The target is pyrroloquinoline quinone biosynthesis protein PqqD from Streptomyces.

Target sequence: MNGAPARCWRLRRGVRLGHDPVRRTPVLLHPEGVLLLNETAAAILRVCQDTAGAAEIEDVLAERYDTVDTEEVEAFLAALAARHLLEPVTSAQTSAPGGAGPESGRHCGG

Starting minibinder sequence: MLEEPFEMVVNGKTYRFRLIFYRDPFGNYAVRVRWESDGPIDEEVRERVYSVILARMPYFINQ

Predicted starting complex, target first:
Amino acid sequence: MNGAPARCWRLRRGVRLGHDPVRRTPVLLHPEGVLLLNETAAAILRVCQDTAGAAEIEDVLAERYDTVDTEEVEAFLAALAARHLLEPVTSAQTSAPGGAGPESGRHCGG
Amino acid sequence: MLEEPFEMVVNGKTYRFRLIFYRDPFGNYAVRVRWESDGPIDEEVRERVYSVILARMPYFINQ
């Protein structure tokens, strides 16, 4: 188990989802440009509009697809983080402060 | 990778920039903006550039 605090991600300030009015496909608008997203990338990043971990993202994808390639999802998130399009959020910022402990505080990302 | 120069007028000021079109390692189509005008780039100008980019994407993808 990794003890790293930043296993959750969210879109950085100035980065948002939109759509291509011509092709009607999702896009990521960011200060340095535009990324035209495939359907899977859009589904991932939609979850990241609110702070999200890899497990949450994979659960959402599992609702749409028979199989989910977790390594590919994690590689995609890491690549966007390296480009400063996603930012880490510490898991210590849970919205449920009760004494539920480690089980309810599962590490984001993975 | 394609690189095209553009200019546009916003509120009486001319802004010049280059659009750099490329494919990322995951196969997504991407555009980066390189500004060639001095001065701050405010939100209105940035939104207009997004519109230019989105209008050009089909030509990049289909050409």
């Amino acid at each position: 188990m990794n003890g790293a605090p930043a296993r959750c991600w969210r879109l950085r300030r100035g980065v948002r989802l939109g759509h291509d009015p011509v092709r009607r496909t999702p896009v990521l608008l960011h200060p340095e440009g535009v990324l035209l997203l495939n359907e899977t990338a859009a589904a991932i990043l939609r979850v990241c509009q609110d702070t999200a971990g890899a497990a949450e993202i994979e659960d959402v994808l599992a609702e749409r697809y028979d199989t989910v390639d977790t390594e590919e999802v994690e590689a995609f998130l890491a690549a966007l983080a390296a480009r400063h399009l996603l930012e880490p959020v510490t898991s210590a910022q849970t919205s449920a402060p009760g004494g539920a402990g480690p089980e309810s505080g599962r590490h984001c990302g993975g | 990778m394609l690189e095209e120069p553009f200019e546009m007028v916003v509120n009486g000021k001319t802004y010049r920039f280059r659009l750099i079109f490329y494919r990322d390692p995951f196969g997504n189509y991407a555009v980066r903006v390189r500004w060639e005008s001095d001065g701050p780039i405010d939100e209105e100008v940035r939104e207009r550039v997004y519109s230019v980019i989105l209008a050009r994407m089909p030509y990049f993808i289909n050409q």

All structures and binding effects here are computed rather than measured, so they may be mistaken.

We begin with F26N, in a binder loop where the phenylalanine rests against A75, F76 and A79 of a target helix. The modelled interface is essentially unchanged in quality. Asparagine makes no lasting target contact, while binder V33 gains one with target E32. The contacts do not explain why losing the ring costs so little. The starting design remains the current lead.

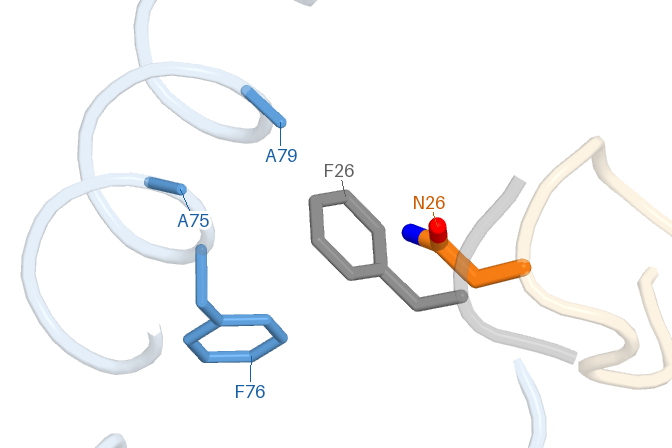
F26N beside target A75, F76 and A79, with the old side chain in gray, the new one in orange and target residues in blue. The close-ups each come from a single predicted structure, whose polar contacts are dashed; the text goes by what most predictions agree on, which may be fewer bonds.

E47I replaces a glutamate in the binder's helix that forms a salt bridge with target R16. This mutant is expected to reduce affinity. Isoleucine finds no stable partner, probably because a hydrocarbon side chain offers little to a charged neighbor.

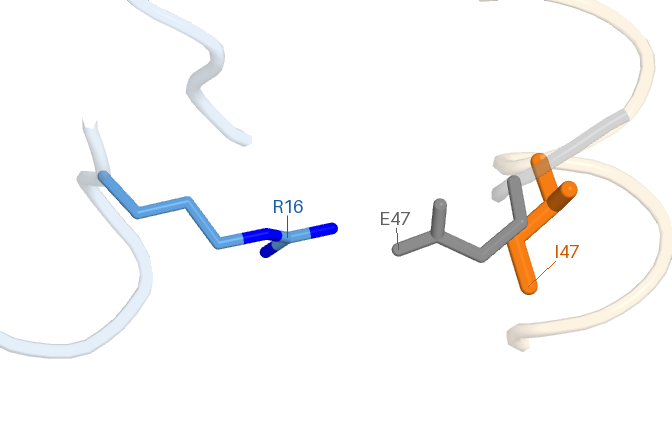
E47I with target R16.

F26L puts an aliphatic side chain in place of the ring that meets target A75, F76 and A79. The mutation is predicted to destabilize the complex. Leucine reaches only F76. Since asparagine is tolerated with even less contact, lost packing alone cannot be the explanation.

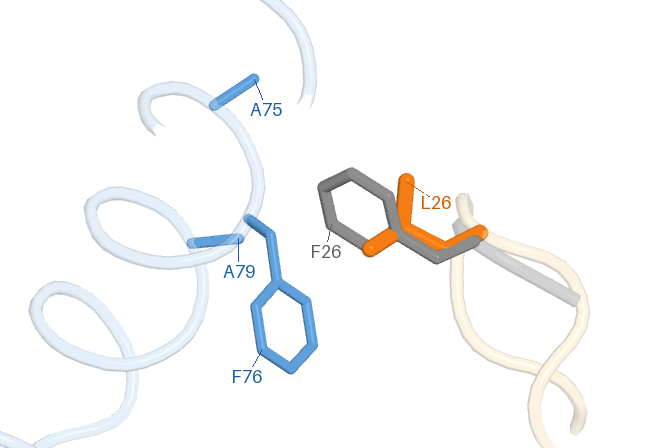
F26L with target A75, F76 and A79.

A30Y enlarges a residue in the binder's third strand that only grazes target V34 and L35. The modelled interface deteriorates. Tyrosine hydrogen-bonds to target H30 and lies against H30, V34, L35 and R83, so contact actually grows. A bulky ring may crowd the place where this strand pairs with the target's backbone.

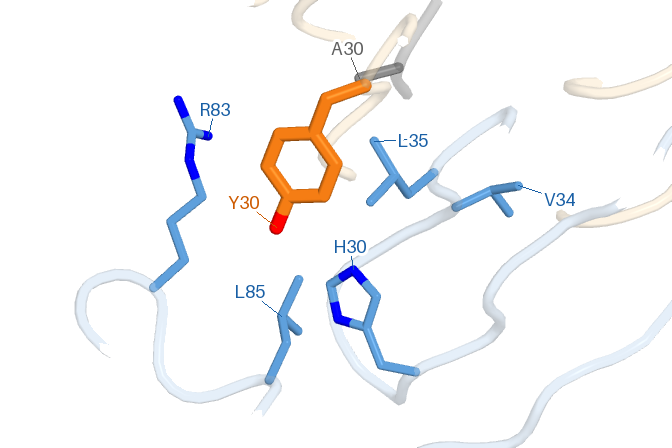
A30Y among target H30, V34, L35, R83 and L85.

In I53L, the binder helix residue that leans on target V34 is exchanged for its isomer. Affinity is expected to fall. Leucine still touches V34, but binder Y29 loses its packing against target L36. Moving the side-chain branch plausibly disturbs the fit nearby.

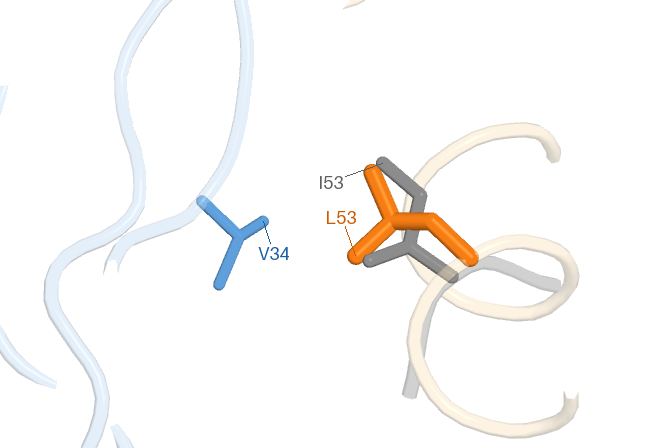
I53L with target V34.

A30F introduces a ring without a hydroxyl at the binder alanine that brushes target V34 and L35. The complex is predicted to be less stable. Phenylalanine contacts target L35, R83 and L85, but again the extra contact brings no benefit. Both aromatic mutants suggest that this position has little room for bulk.

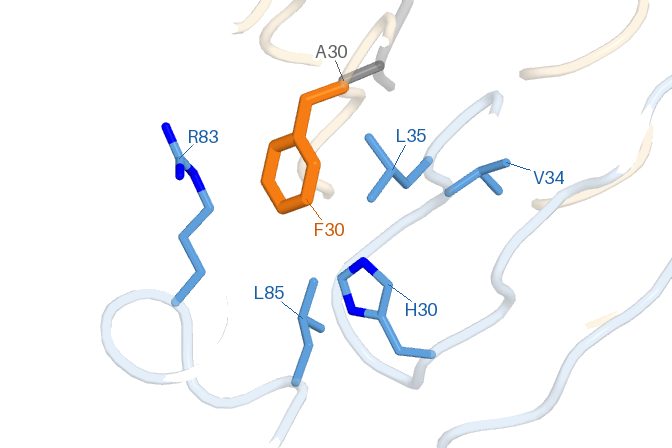
A30F among target H30, V34, L35, R83 and L85.

P58D changes a proline in the binder's helix that makes only glancing contact with target V22. This mutation is expected to enhance affinity. Aspartate forms a salt bridge with R23 in a target loop, and binder V33 gains contact with target E32. The charge pair is the likely benefit, although removing proline may also ease the helix by restoring a backbone NH. P58D becomes the current lead.

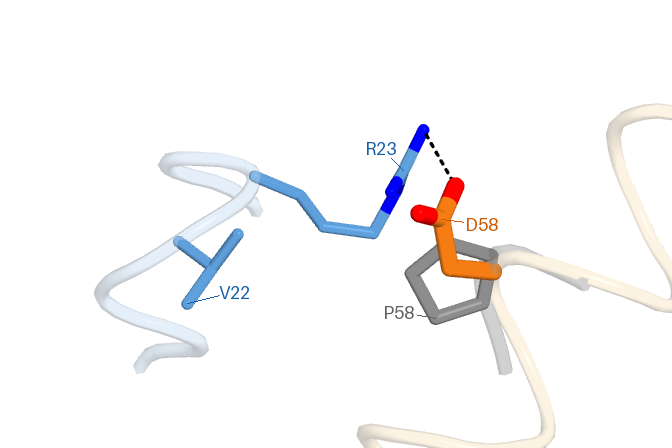
P58D with target V22 and R23.

In the current lead, binder F26 still meets target A75, F76 and A79, and its backbone also hydrogen-bonds to target N38. F26V places a short, branched side chain here. The modelled interface deteriorates sharply. Valine holds no persistent contact, and binder N28 loses its hydrogen bonds to N38 as well. Branching close to the backbone may disfavor the loop shape that supports these bonds.

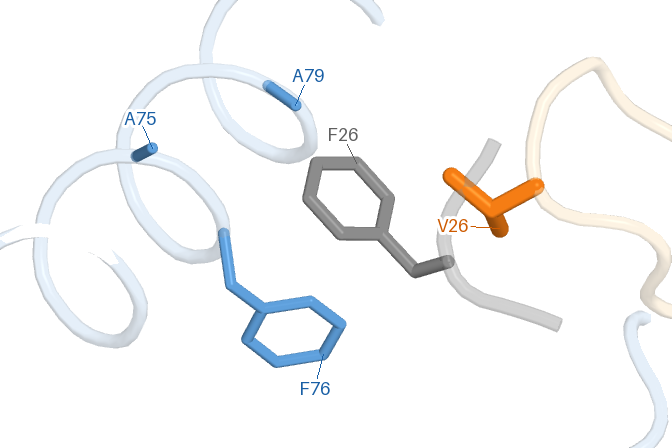
F26V with target A75, F76 and A79.

F26Y adds just a hydroxyl to the ring lying along target A75, F76 and A79. It is predicted to destabilize the complex severely. Only the F76 contact survives, the backbone bond to target N38 disappears, and a new salt bridge from binder D24 to target R83 does not compensate. The hydroxyl may prevent the ring from seating as before, displacing the loop.

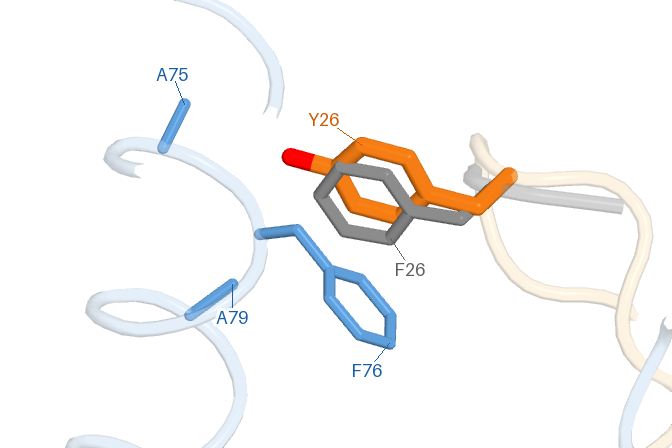
F26Y with target A75, F76 and A79.

With F26D, a negative charge replaces the ring facing the same nonpolar target patch. Reduced affinity is expected. Aspartate keeps no regular contact. Binder D24 pairs with target R83, but binder Y22 loses its hydrogen bond to that arginine, and binder N28 lets go of target L35 and the N38 backbone. The loop appears to rearrange, perhaps because the patch offers a carboxylate no partner.

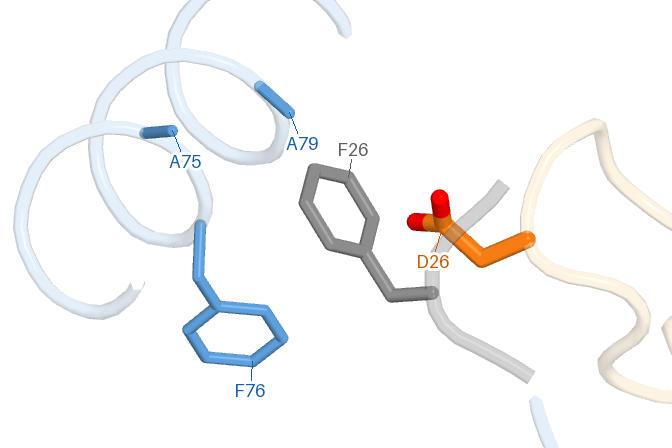
F26D with target A75, F76 and A79.

D58S substitutes a small neutral residue for the binder aspartate that is paired with target R23. The modelled interface gets worse. Serine still hydrogen-bonds to R23 and, like aspartate, supplies a backbone NH. The comparison suggests that the negative charge itself matters.

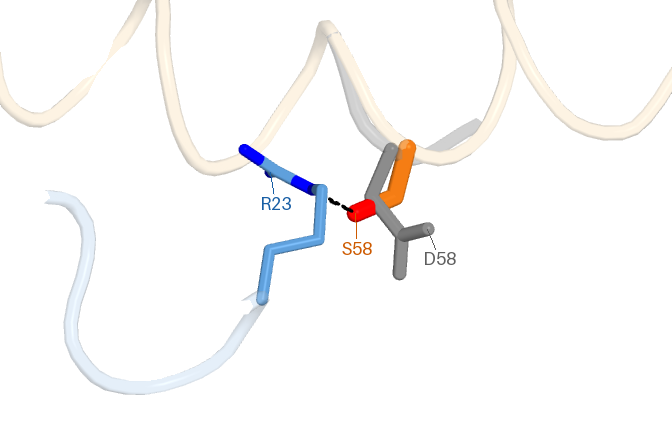
D58S with target R23.

Y29P alters a residue of the binder's third strand that touches target L36 and shares a backbone hydrogen bond with it. A large loss of affinity is expected. Proline retains both interactions, but binder F26 and N28 each lose a hydrogen bond to target N38, and N28 leaves target L35. New contacts from binder D24 to target R83 and binder A30 to target L35 do not make up for this. Proline's constrained backbone probably distorts the strand and the preceding loop.

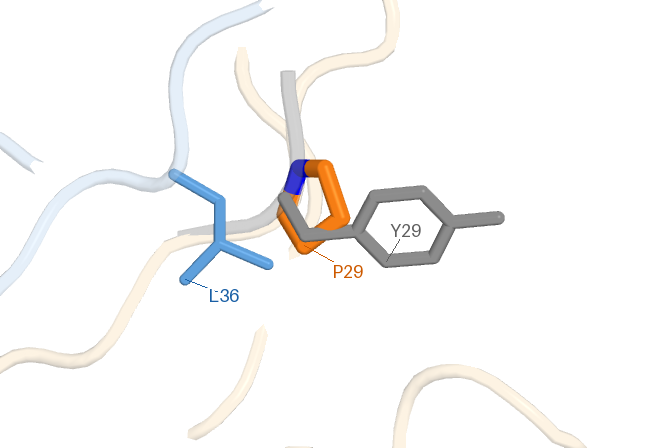
Y29P with target L36.

Y29R trades the same tyrosine, next to target L36, for a long, positively charged side chain. This is predicted to destabilize the complex. The L36 packing and backbone bond persist, yet binder F26 loses its bond to target N38 and binder L54 loses contact with target D20. The tyrosine ring may help hold surrounding binder residues in position.

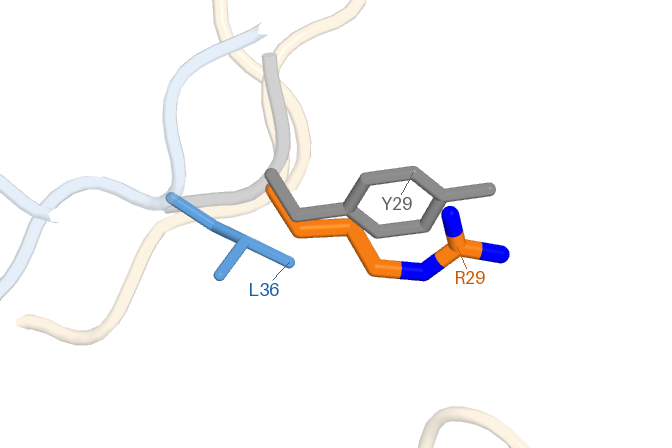
Y29R with target L36.

F26L is now made in the current lead, which carries D58 and whose F26 touches target A75, F76 and A79 and bonds to N38. Here the predicted destabilization is large. Leucine keeps the N38 backbone bond and contacts target E72 and F76, but misses both alanines, while binder Y50 loses its packing against target H30. Hydrophobicity alone evidently does not reproduce the fit of phenylalanine, though the contacts leave the size of the penalty unexplained.

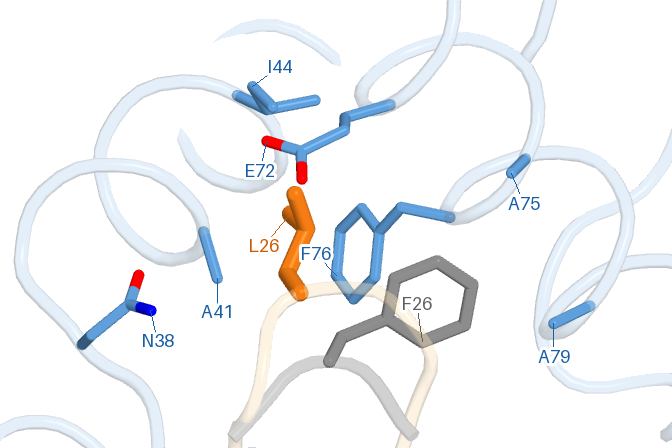
F26L with target N38, A41, I44, E72, A75, F76 and A79.

Y29M offers a flexible, nonpolar replacement for the binder tyrosine beside target L36. Again the modelled interface deteriorates. Methionine preserves the packing and backbone bond with L36, but binder Y22 loses its hydrogen bond to target R83. Every replacement at position 29 keeps the local contacts and loses others, consistent with tyrosine supporting the binder's wider shape.

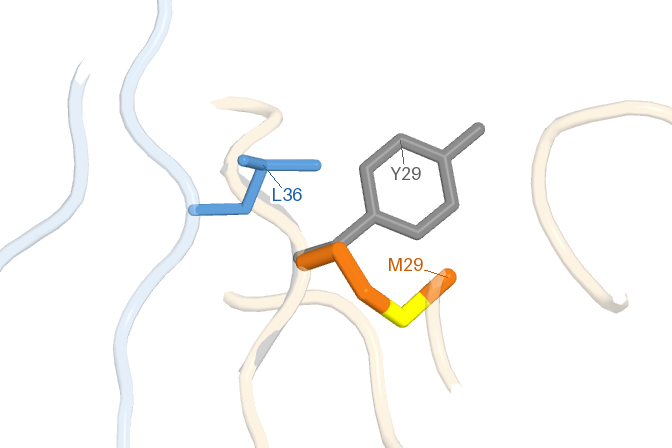
Y29M with target L36.

Y50H shrinks a ring in the binder's helix that rests against target L29, H30 and V34 and hydrogen-bonds to the H30 backbone. The mutation is predicted to stabilize the complex. Histidine keeps the L29 and V34 contacts and the H30 backbone bond, and adds a hydrogen bond to the backbone of target G33. Packing against H30 is lost, as is the salt bridge from binder E47 to target R16, so that bridge appears dispensable here. The compact ring, with its hydrogen-bonding nitrogens, probably suits this exposed target backbone better. This mutant becomes the current lead.

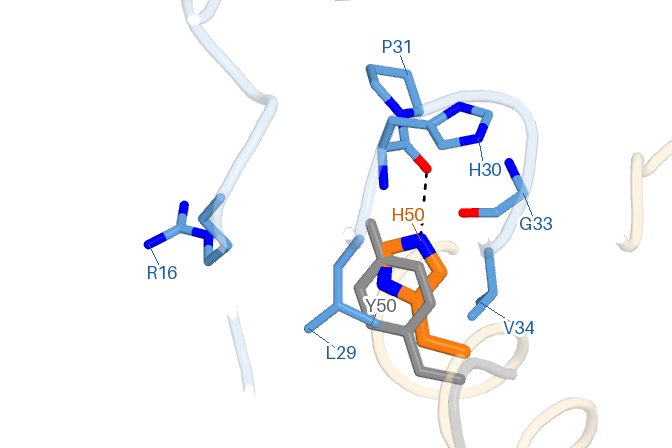
Y50H with target R16, L29, H30, P31, G33 and V34.

The best design overall is P58D/Y50H. It is expected to enhance affinity greatly over the starting design, and its interface is modelled with confidence.

Final sequence: MLEEPFEMVVNGKTYRFRLIFYRDPFGNYAVRVRWESDGPIDEEVRERVHSVILARMDYFINQ

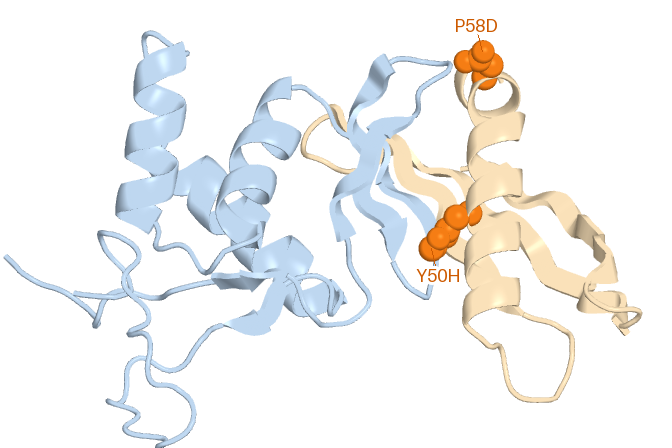
The final complex, with the target in pale blue, the binder in pale orange and the side chains changed by P58D/Y50H as orange spheres.

For this target, the predictions favor a binder strand whose Y29, V31 and V33 pair backbone to backbone with target L36, V34 and E32. Tyrosine is preferred at binder position 29 and a small residue at 30. Nearby, binder N28 hydrogen-bonds to target N38, and binder Y22 to target R83. Phenylalanine is the safest choice at binder position 26, facing target A75, F76 and A79. Asparagine is tolerated there in the starting design but is untested alongside D58.

Along the binder's helix, the predictions favor histidine at 50 for the target backbone at H30 and G33, isoleucine at 53 against target V34, and a negative charge at 58 opposite target R23. They disfavor aromatic rings at 30, isoleucine at 47, leucine at 53, and leucine, valine, tyrosine or aspartate at 26. Replacing Y29 is also disfavored, above all with proline.